A tyrosine that follows two consecutive glycines in a loop is the most distinctive residue of the site considered here. The target is a ricin B lectin domain-containing protein from Nocardia, or possibly one domain of it. All structures and binding outcomes below are computed predictions, and none comes from an assay.

Target sequence: MVIRSRERIGGIMTSSSGMYRILNDGTPPVGISYTRPAWQQVFLGGPVIGWAVRRVDSKVYSLDIGGYPYTGVVDGNLIATIQQEQEQDQDWLIQYQEAQDAYTITSSSDPSLCWTVESSDSAESIVTVKPLISTKSIPPQYLPSQLWRLESMVE

Starting binder: MAEEGRKMTIEELREYAEAQLRDFLQYIEDFKDIMTPEEYEAMLKAYERLKKNFREIMEDLERRQ

Predicted complex (target, then binder):
Amino acid sequence: MVIRSRERIGGIMTSSSGMYRILNDGTPPVGISYTRPAWQQVFLGGPVIGWAVRRVDSKVYSLDIGGYPYTGVVDGNLIATIQQEQEQDQDWLIQYQEAQDAYTITSSSDPSLCWTVESSDSAESIVTVKPLISTKSIPPQYLPSQLWRLESMVE
Amino acid sequence: MAEEGRKMTIEELREYAEAQLRDFLQYIEDFKDIMTPEEYEAMLKAYERLKKNFREIMEDLERRQ
């Protein structure tokens, strides 16, 4: 029997756009702060935490935050930006990993690269885009720092 | 009491969206002098896009009530 839990189907519905928080387990929501004009570092605990999520294809989503229509990667760091820096895809594969009840978020242009929490000694953790790491098991197990929950902001 | 990241009512989301619009516009104007004219215009366009995106999301959510 296919699942009856909305949570298993549901961090992201296949429906139209919505506002979501994006969480790594046990950490503040992913966000930005307005500190510079054309781009912002994506990190955990920013005051701007509402991601507009729109499906553009099967498991492929456009993500934007705080008025920045594009995401990009600079020196391995995930940024929100007003300018398309390269011909990189601004879309992400958001795939449910049933064994761990969480999502991986990988680049649609290079699915070997994923959103990753980078631990630091500072008060804030940044989001980076790094190689997706898994065990050889079946099903594979993914690193906790590369697993995400998407939580609708609306009841 | 709500936990961090607790869900919002649609009215609360509207207030959140309105606050984000104010903050973003204020940010654009506060930092205008360190932007090129092209960056400033791009930021104003982003502001209009943000406003449109919030409107569309709110309309979709209200349709589901």

The binder is a 65-residue miniprotein whose N-terminal loop runs alongside target M153 to E155. Its first helix reaches target Y34 to P37 and that tyrosine, Y68, while its second crosses target I82, P69, G67 and M19. Each step makes one mutation in the baseline, the best design so far.

Once L to Y at position 50 is made, the predicted interaction with the target is strengthened. The leucine, in the second helix, touches target G67, whereas the tyrosine covers both G66 and G67. Glycines leave their backbone exposed, which plausibly suits a flat ring. Binder R49 also gains a hydrogen bond to target Y70, and the mutation is carried forward.

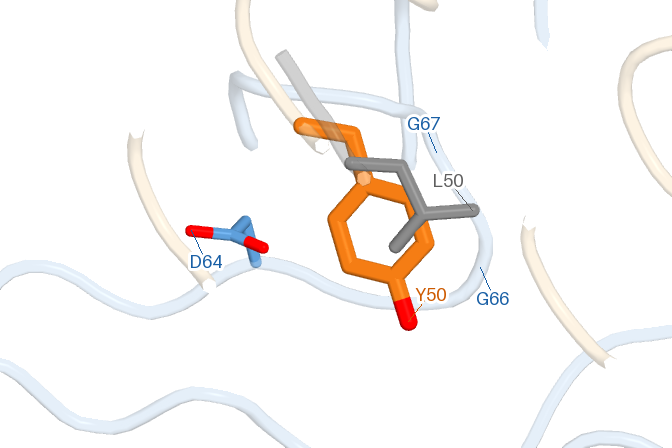
L to Y at position 50 beside target D64, G66 and G67, with the old side chain gray, the new one orange and target residues blue. In every panel, a dashed line is a polar contact in that particular model; the text counts only contacts that most of the models share.

For E to P at position 3, predicted binding is on a par with the baseline. The glutamate, in the N-terminal loop, only grazes target R21 and I49, and the proline grazes R21 alone. The baseline stands.

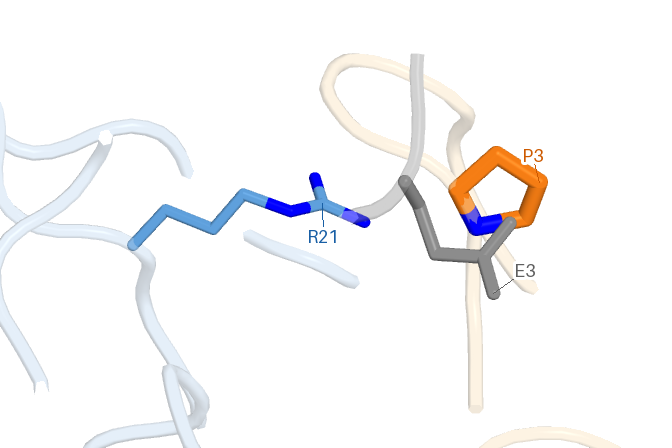
E to P at position 3, with target R21.

The short version for N to F at position 53 is that much better binding is predicted. The asparagine, in the second helix, lies against target R54 and hydrogen-bonds to D64. The phenylalanine gives up that bond but rests on target M19, A52 and R54, while binder R49 forms a salt bridge with D64. Covering nonpolar strand surface, with D64 paired elsewhere, probably explains the gain. F53 joins the baseline.

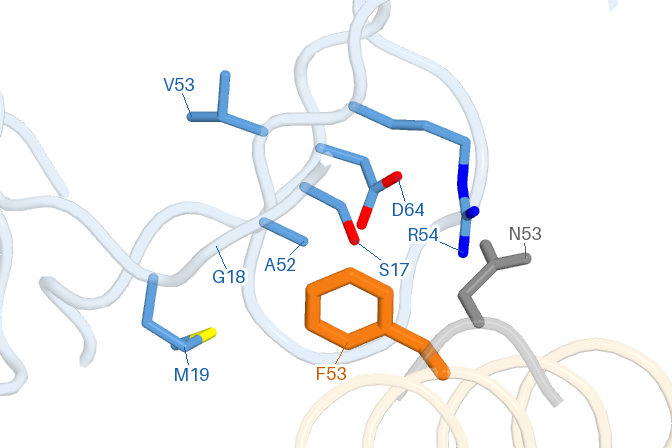
N to F at position 53, with target S17 to M19, A52 to R54 and D64.

The binder with Y to H at position 50 is a far weaker predicted hit than the baseline. Histidine hydrogen-bonds to the backbone of target G67 but no longer covers G66, and the salt bridge from binder R49 to target D64 disappears. The new bond apparently cannot make up for these losses, so tyrosine stays.

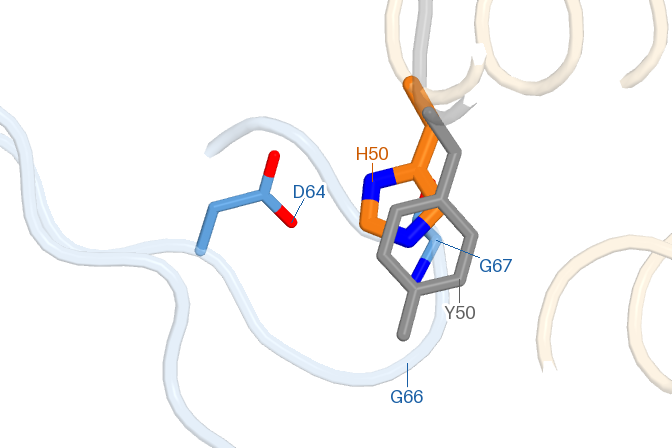
Y to H at position 50, with target D64, G66 and G67.

With R to E at position 6, the modelled interaction is preserved. The arginine, in the N-terminal loop, merely brushes target R21 and M153. The glutamate hydrogen-bonds to R21 through its backbone, which requires no particular side chain, and it is not adopted.

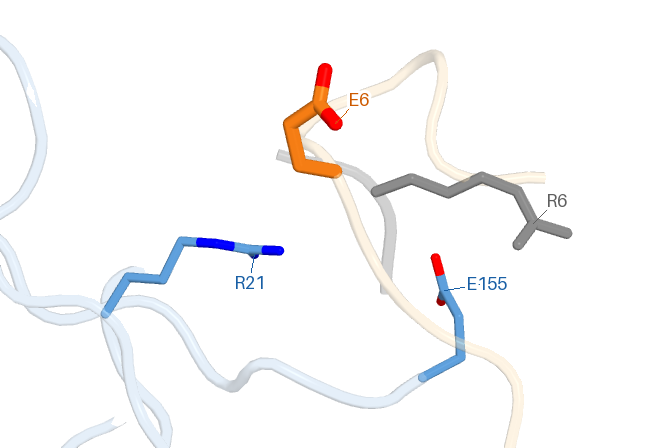
R to E at position 6, with target R21 and E155.

For Y to F at position 50, the predicted result is a large loss of binding. Phenylalanine still covers target G66 and G67, although binder A42 and M43 lose touch with target I82 and Y68, respectively. The missing hydroxyl evidently matters, but tyrosine shows no hydrogen bond to the target, so the contacts do not explain why. Y50 remains.

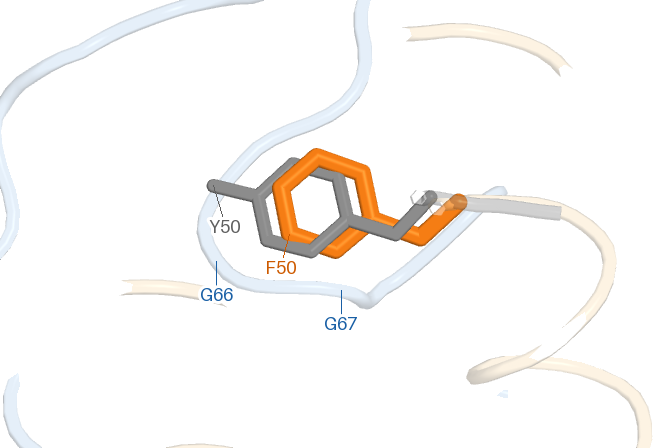
Y to F at position 50, with target G66 and G67.

R to F at position 6 likely leaves binding unchanged. Like the arginine, the ring only skims target R21 and M153, finding no surface to bury, and the baseline is kept.

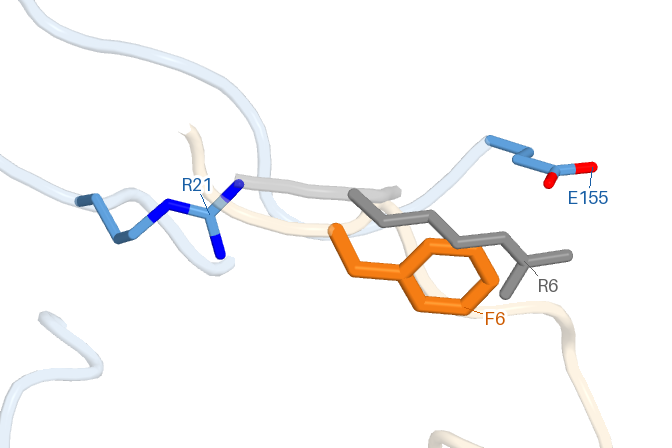
R to F at position 6, with target R21 and E155.

The binder with F to Y at position 24 is predicted to be weaker than the baseline. The phenylalanine, in the first helix, sits against target Y34, G67 and Y68. Tyrosine keeps the first two but trades Y68 for G66, suggesting that the hydroxyl shifts the ring away from a useful aromatic partner. F24 is retained.

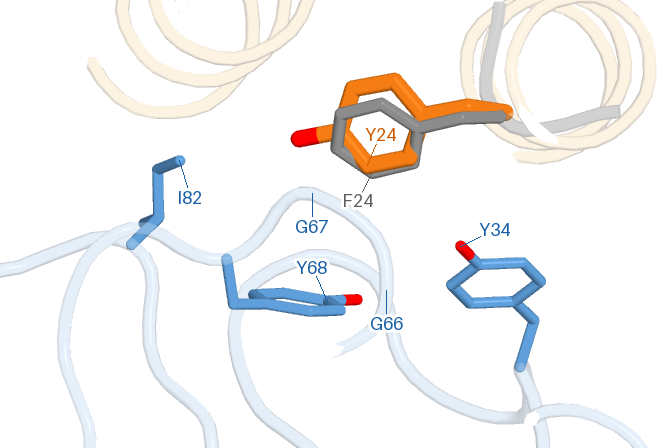
F to Y at position 24, with target Y34, G66 to Y68 and I82.

Once I to M at position 57 is made, the predicted interaction holds steady. Contact from this second-helix position slides from target S17 and G18 to G18 and M19. Either nonpolar side chain seems adequate, and isoleucine stays.

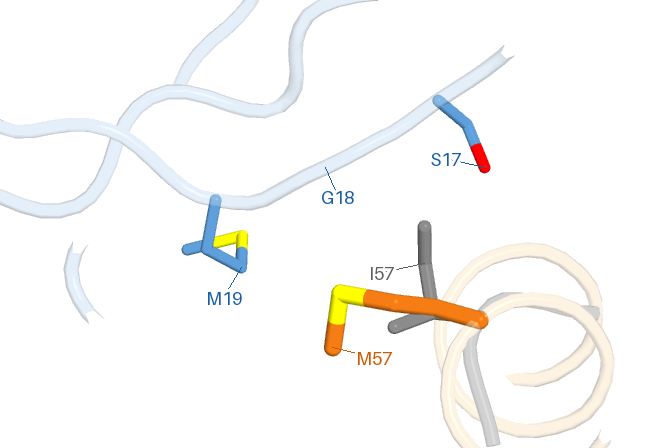
I to M at position 57, with target S17, G18 and M19.

E to P at position 3, now examined in a baseline containing F53, gives a gain in predicted binding. The glutamate's faint contact with target R21 goes, and proline has no persistent partner in this model. Binder K7 exchanges its hydrogen bond to the backbone of target S152 for packing against S152 and M153. Proline may restrain the loop, though the contacts do not explain why it helps only now. The mutation is carried forward.

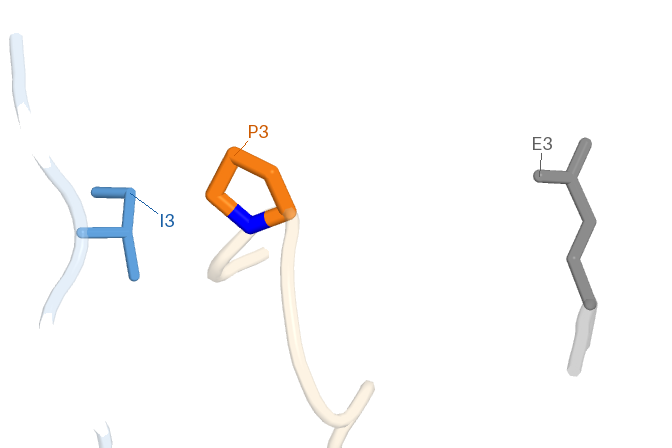
E to P at position 3, with the old binder laid onto the new pose and target I3 drawn.

In short, T to S at position 9 brings no expected change in binding. The threonine, a loop residue, is at the fringe of target E155, and serine makes no lasting contact. The baseline is unchanged.

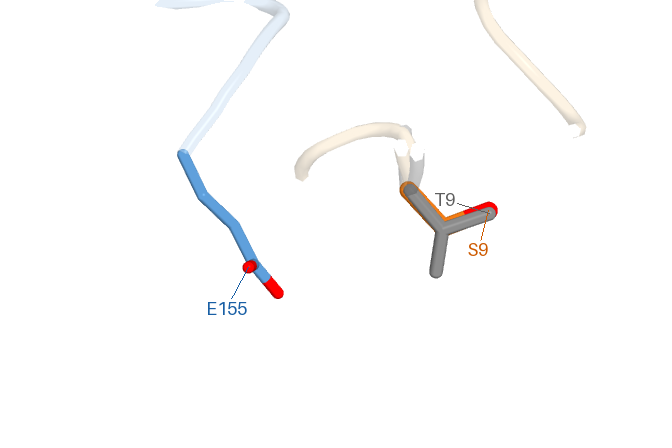
T to S at position 9, with target E155.

The binder with E to S at position 39 is a weaker predicted hit. The glutamate, in the second helix, leans on target I82, presumably through its methylene groups, and serine appears too short to do so. Binder K7 also loses its packing with target S152 and M153. E39 is kept.

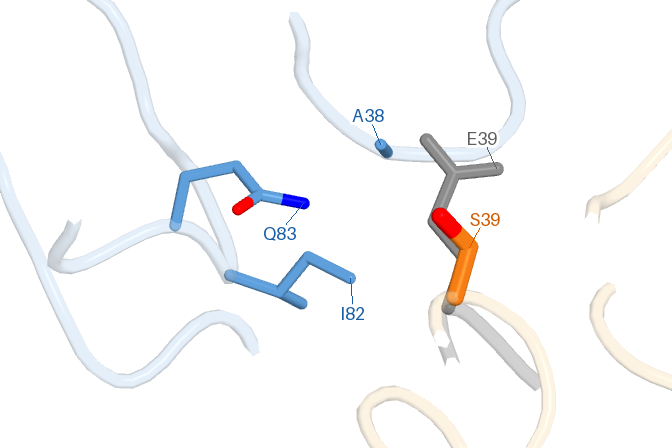
E to S at position 39, with target A38, I82 and Q83.

With Y to H at position 27, the computed interaction becomes stronger. The tyrosine, in the first helix, contacts target Y34, R36 and P37 and hydrogen-bonds to Q40 and the R36 backbone. Histidine keeps the Y34 contact and the backbone bond, gives up the rest, and adds a hydrogen bond to target Y68. The smaller ring may fit better as a polar bridge between the two loops, and H27 enters the baseline.

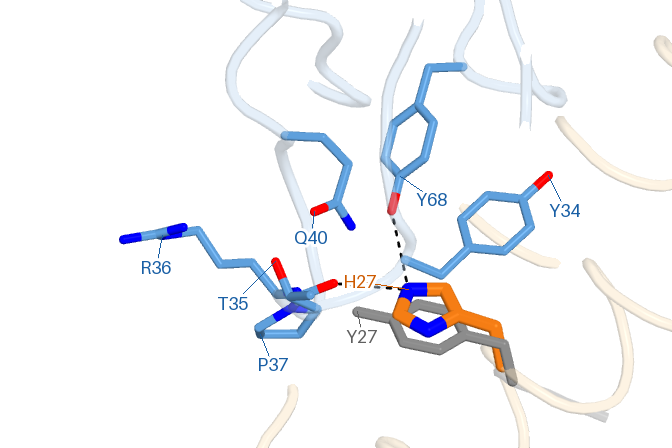
Y to H at position 27, with target Y34 to P37, Q40 and Y68.

For F to Q at position 31, the prediction is parity with the baseline. The phenylalanine, in the first helix, spans target T35, R36 and P37, whereas glutamine touches only P37. Binder I34 now meets P37 too, perhaps compensating. The mutation is not retained.

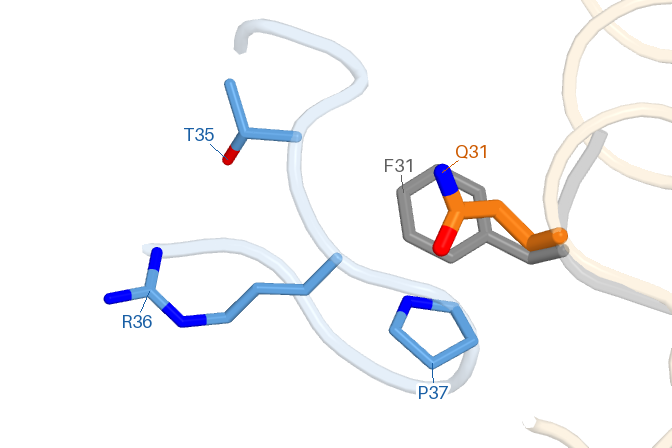
F to Q at position 31, with target T35, R36 and P37.

The short version for M to L at position 43 is that binding likely stays the same. Both side chains reach from the second helix to target Y68 and I82, so similar nonpolar bulk seems to suffice. Methionine remains.

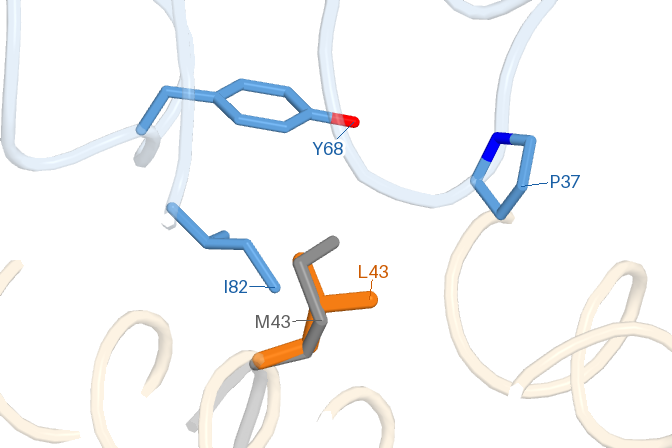
M to L at position 43, with target P37, Y68 and I82.

The binder with F to H at position 31 is a comparable hit in the prediction. Histidine keeps only target P37, again joined by binder I34, which suggests that broad coverage of T35 and R36 is dispensable. F31 stays.

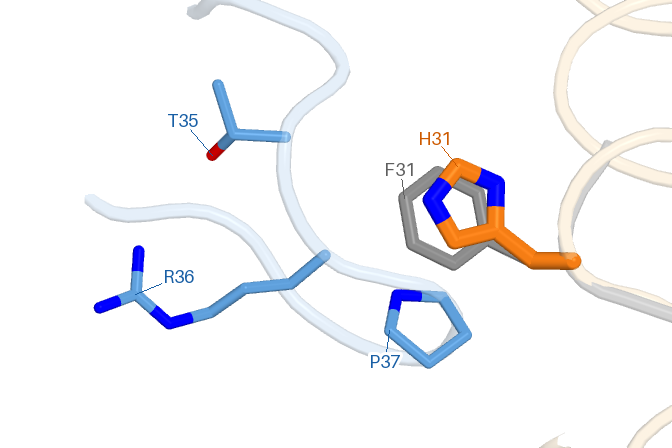
F to H at position 31, with target T35, R36 and P37.

Once R to M at position 64 is made, predicted binding is maintained. At the end of the second helix, a hydrogen bond to the backbone of target E155 gives way to contact with target R6. The exchange appears even, and the baseline stands.

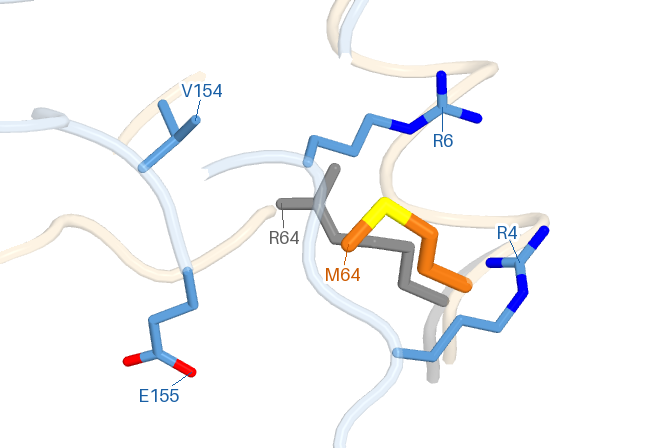
R to M at position 64, with target R4, R6, V154 and E155.

For R to K at position 6, modelled binding matches the baseline. Lysine replaces the arginine's glancing contacts with target R21 and M153 by a backbone hydrogen bond to R21, as glutamate does, so charge seems unimportant here. It is not adopted.

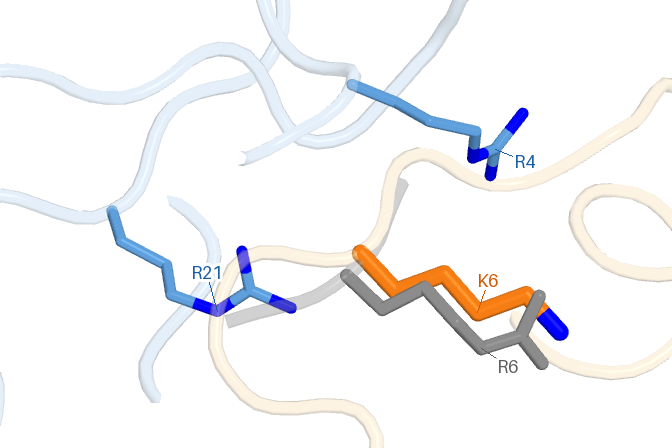
R to K at position 6, with target R4 and R21.

The best design overall combines E to P at position 3, Y to H at position 27, L to Y at position 50 and N to F at position 53. It is predicted to bind far better than the starting design, with a confidently modelled interface in which binder P3 makes a backbone hydrogen bond to target R21.

Final binder: MAPEGRKMTIEELREYAEAQLRDFLQHIEDFKDIMTPEEYEAMLKAYERYKKFFREIMEDLERRQ

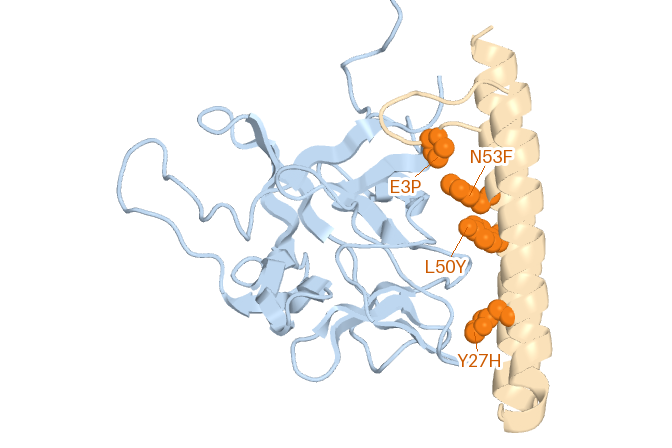
The final complex, with the target pale blue, the binder pale orange and the side chains that differ from the start as orange spheres.

The predictions favor a binder that meets this target with closely matched rings. Position 53 gains most from phenylalanine over target G18, M19 and A52, with binder R49 pairing with target D64. Position 50 needs tyrosine across target G66 and G67, position 24 prefers phenylalanine against target Y34 and Y68, and position 27 prefers histidine linking target Y68 to the R36 backbone. In the N-terminal loop, binder M8 pairs with the backbone of target M153 and E155 in both the starting and final models, and proline at position 3 helps once F53 is present. Positions 43 and 57 accept the similar nonpolar residues tried, and positions 6, 9, 31 and 64 tolerate their substitutions. The changes to avoid are phenylalanine or histidine at position 50, an added hydroxyl at position 24, and shortening position 39 to serine.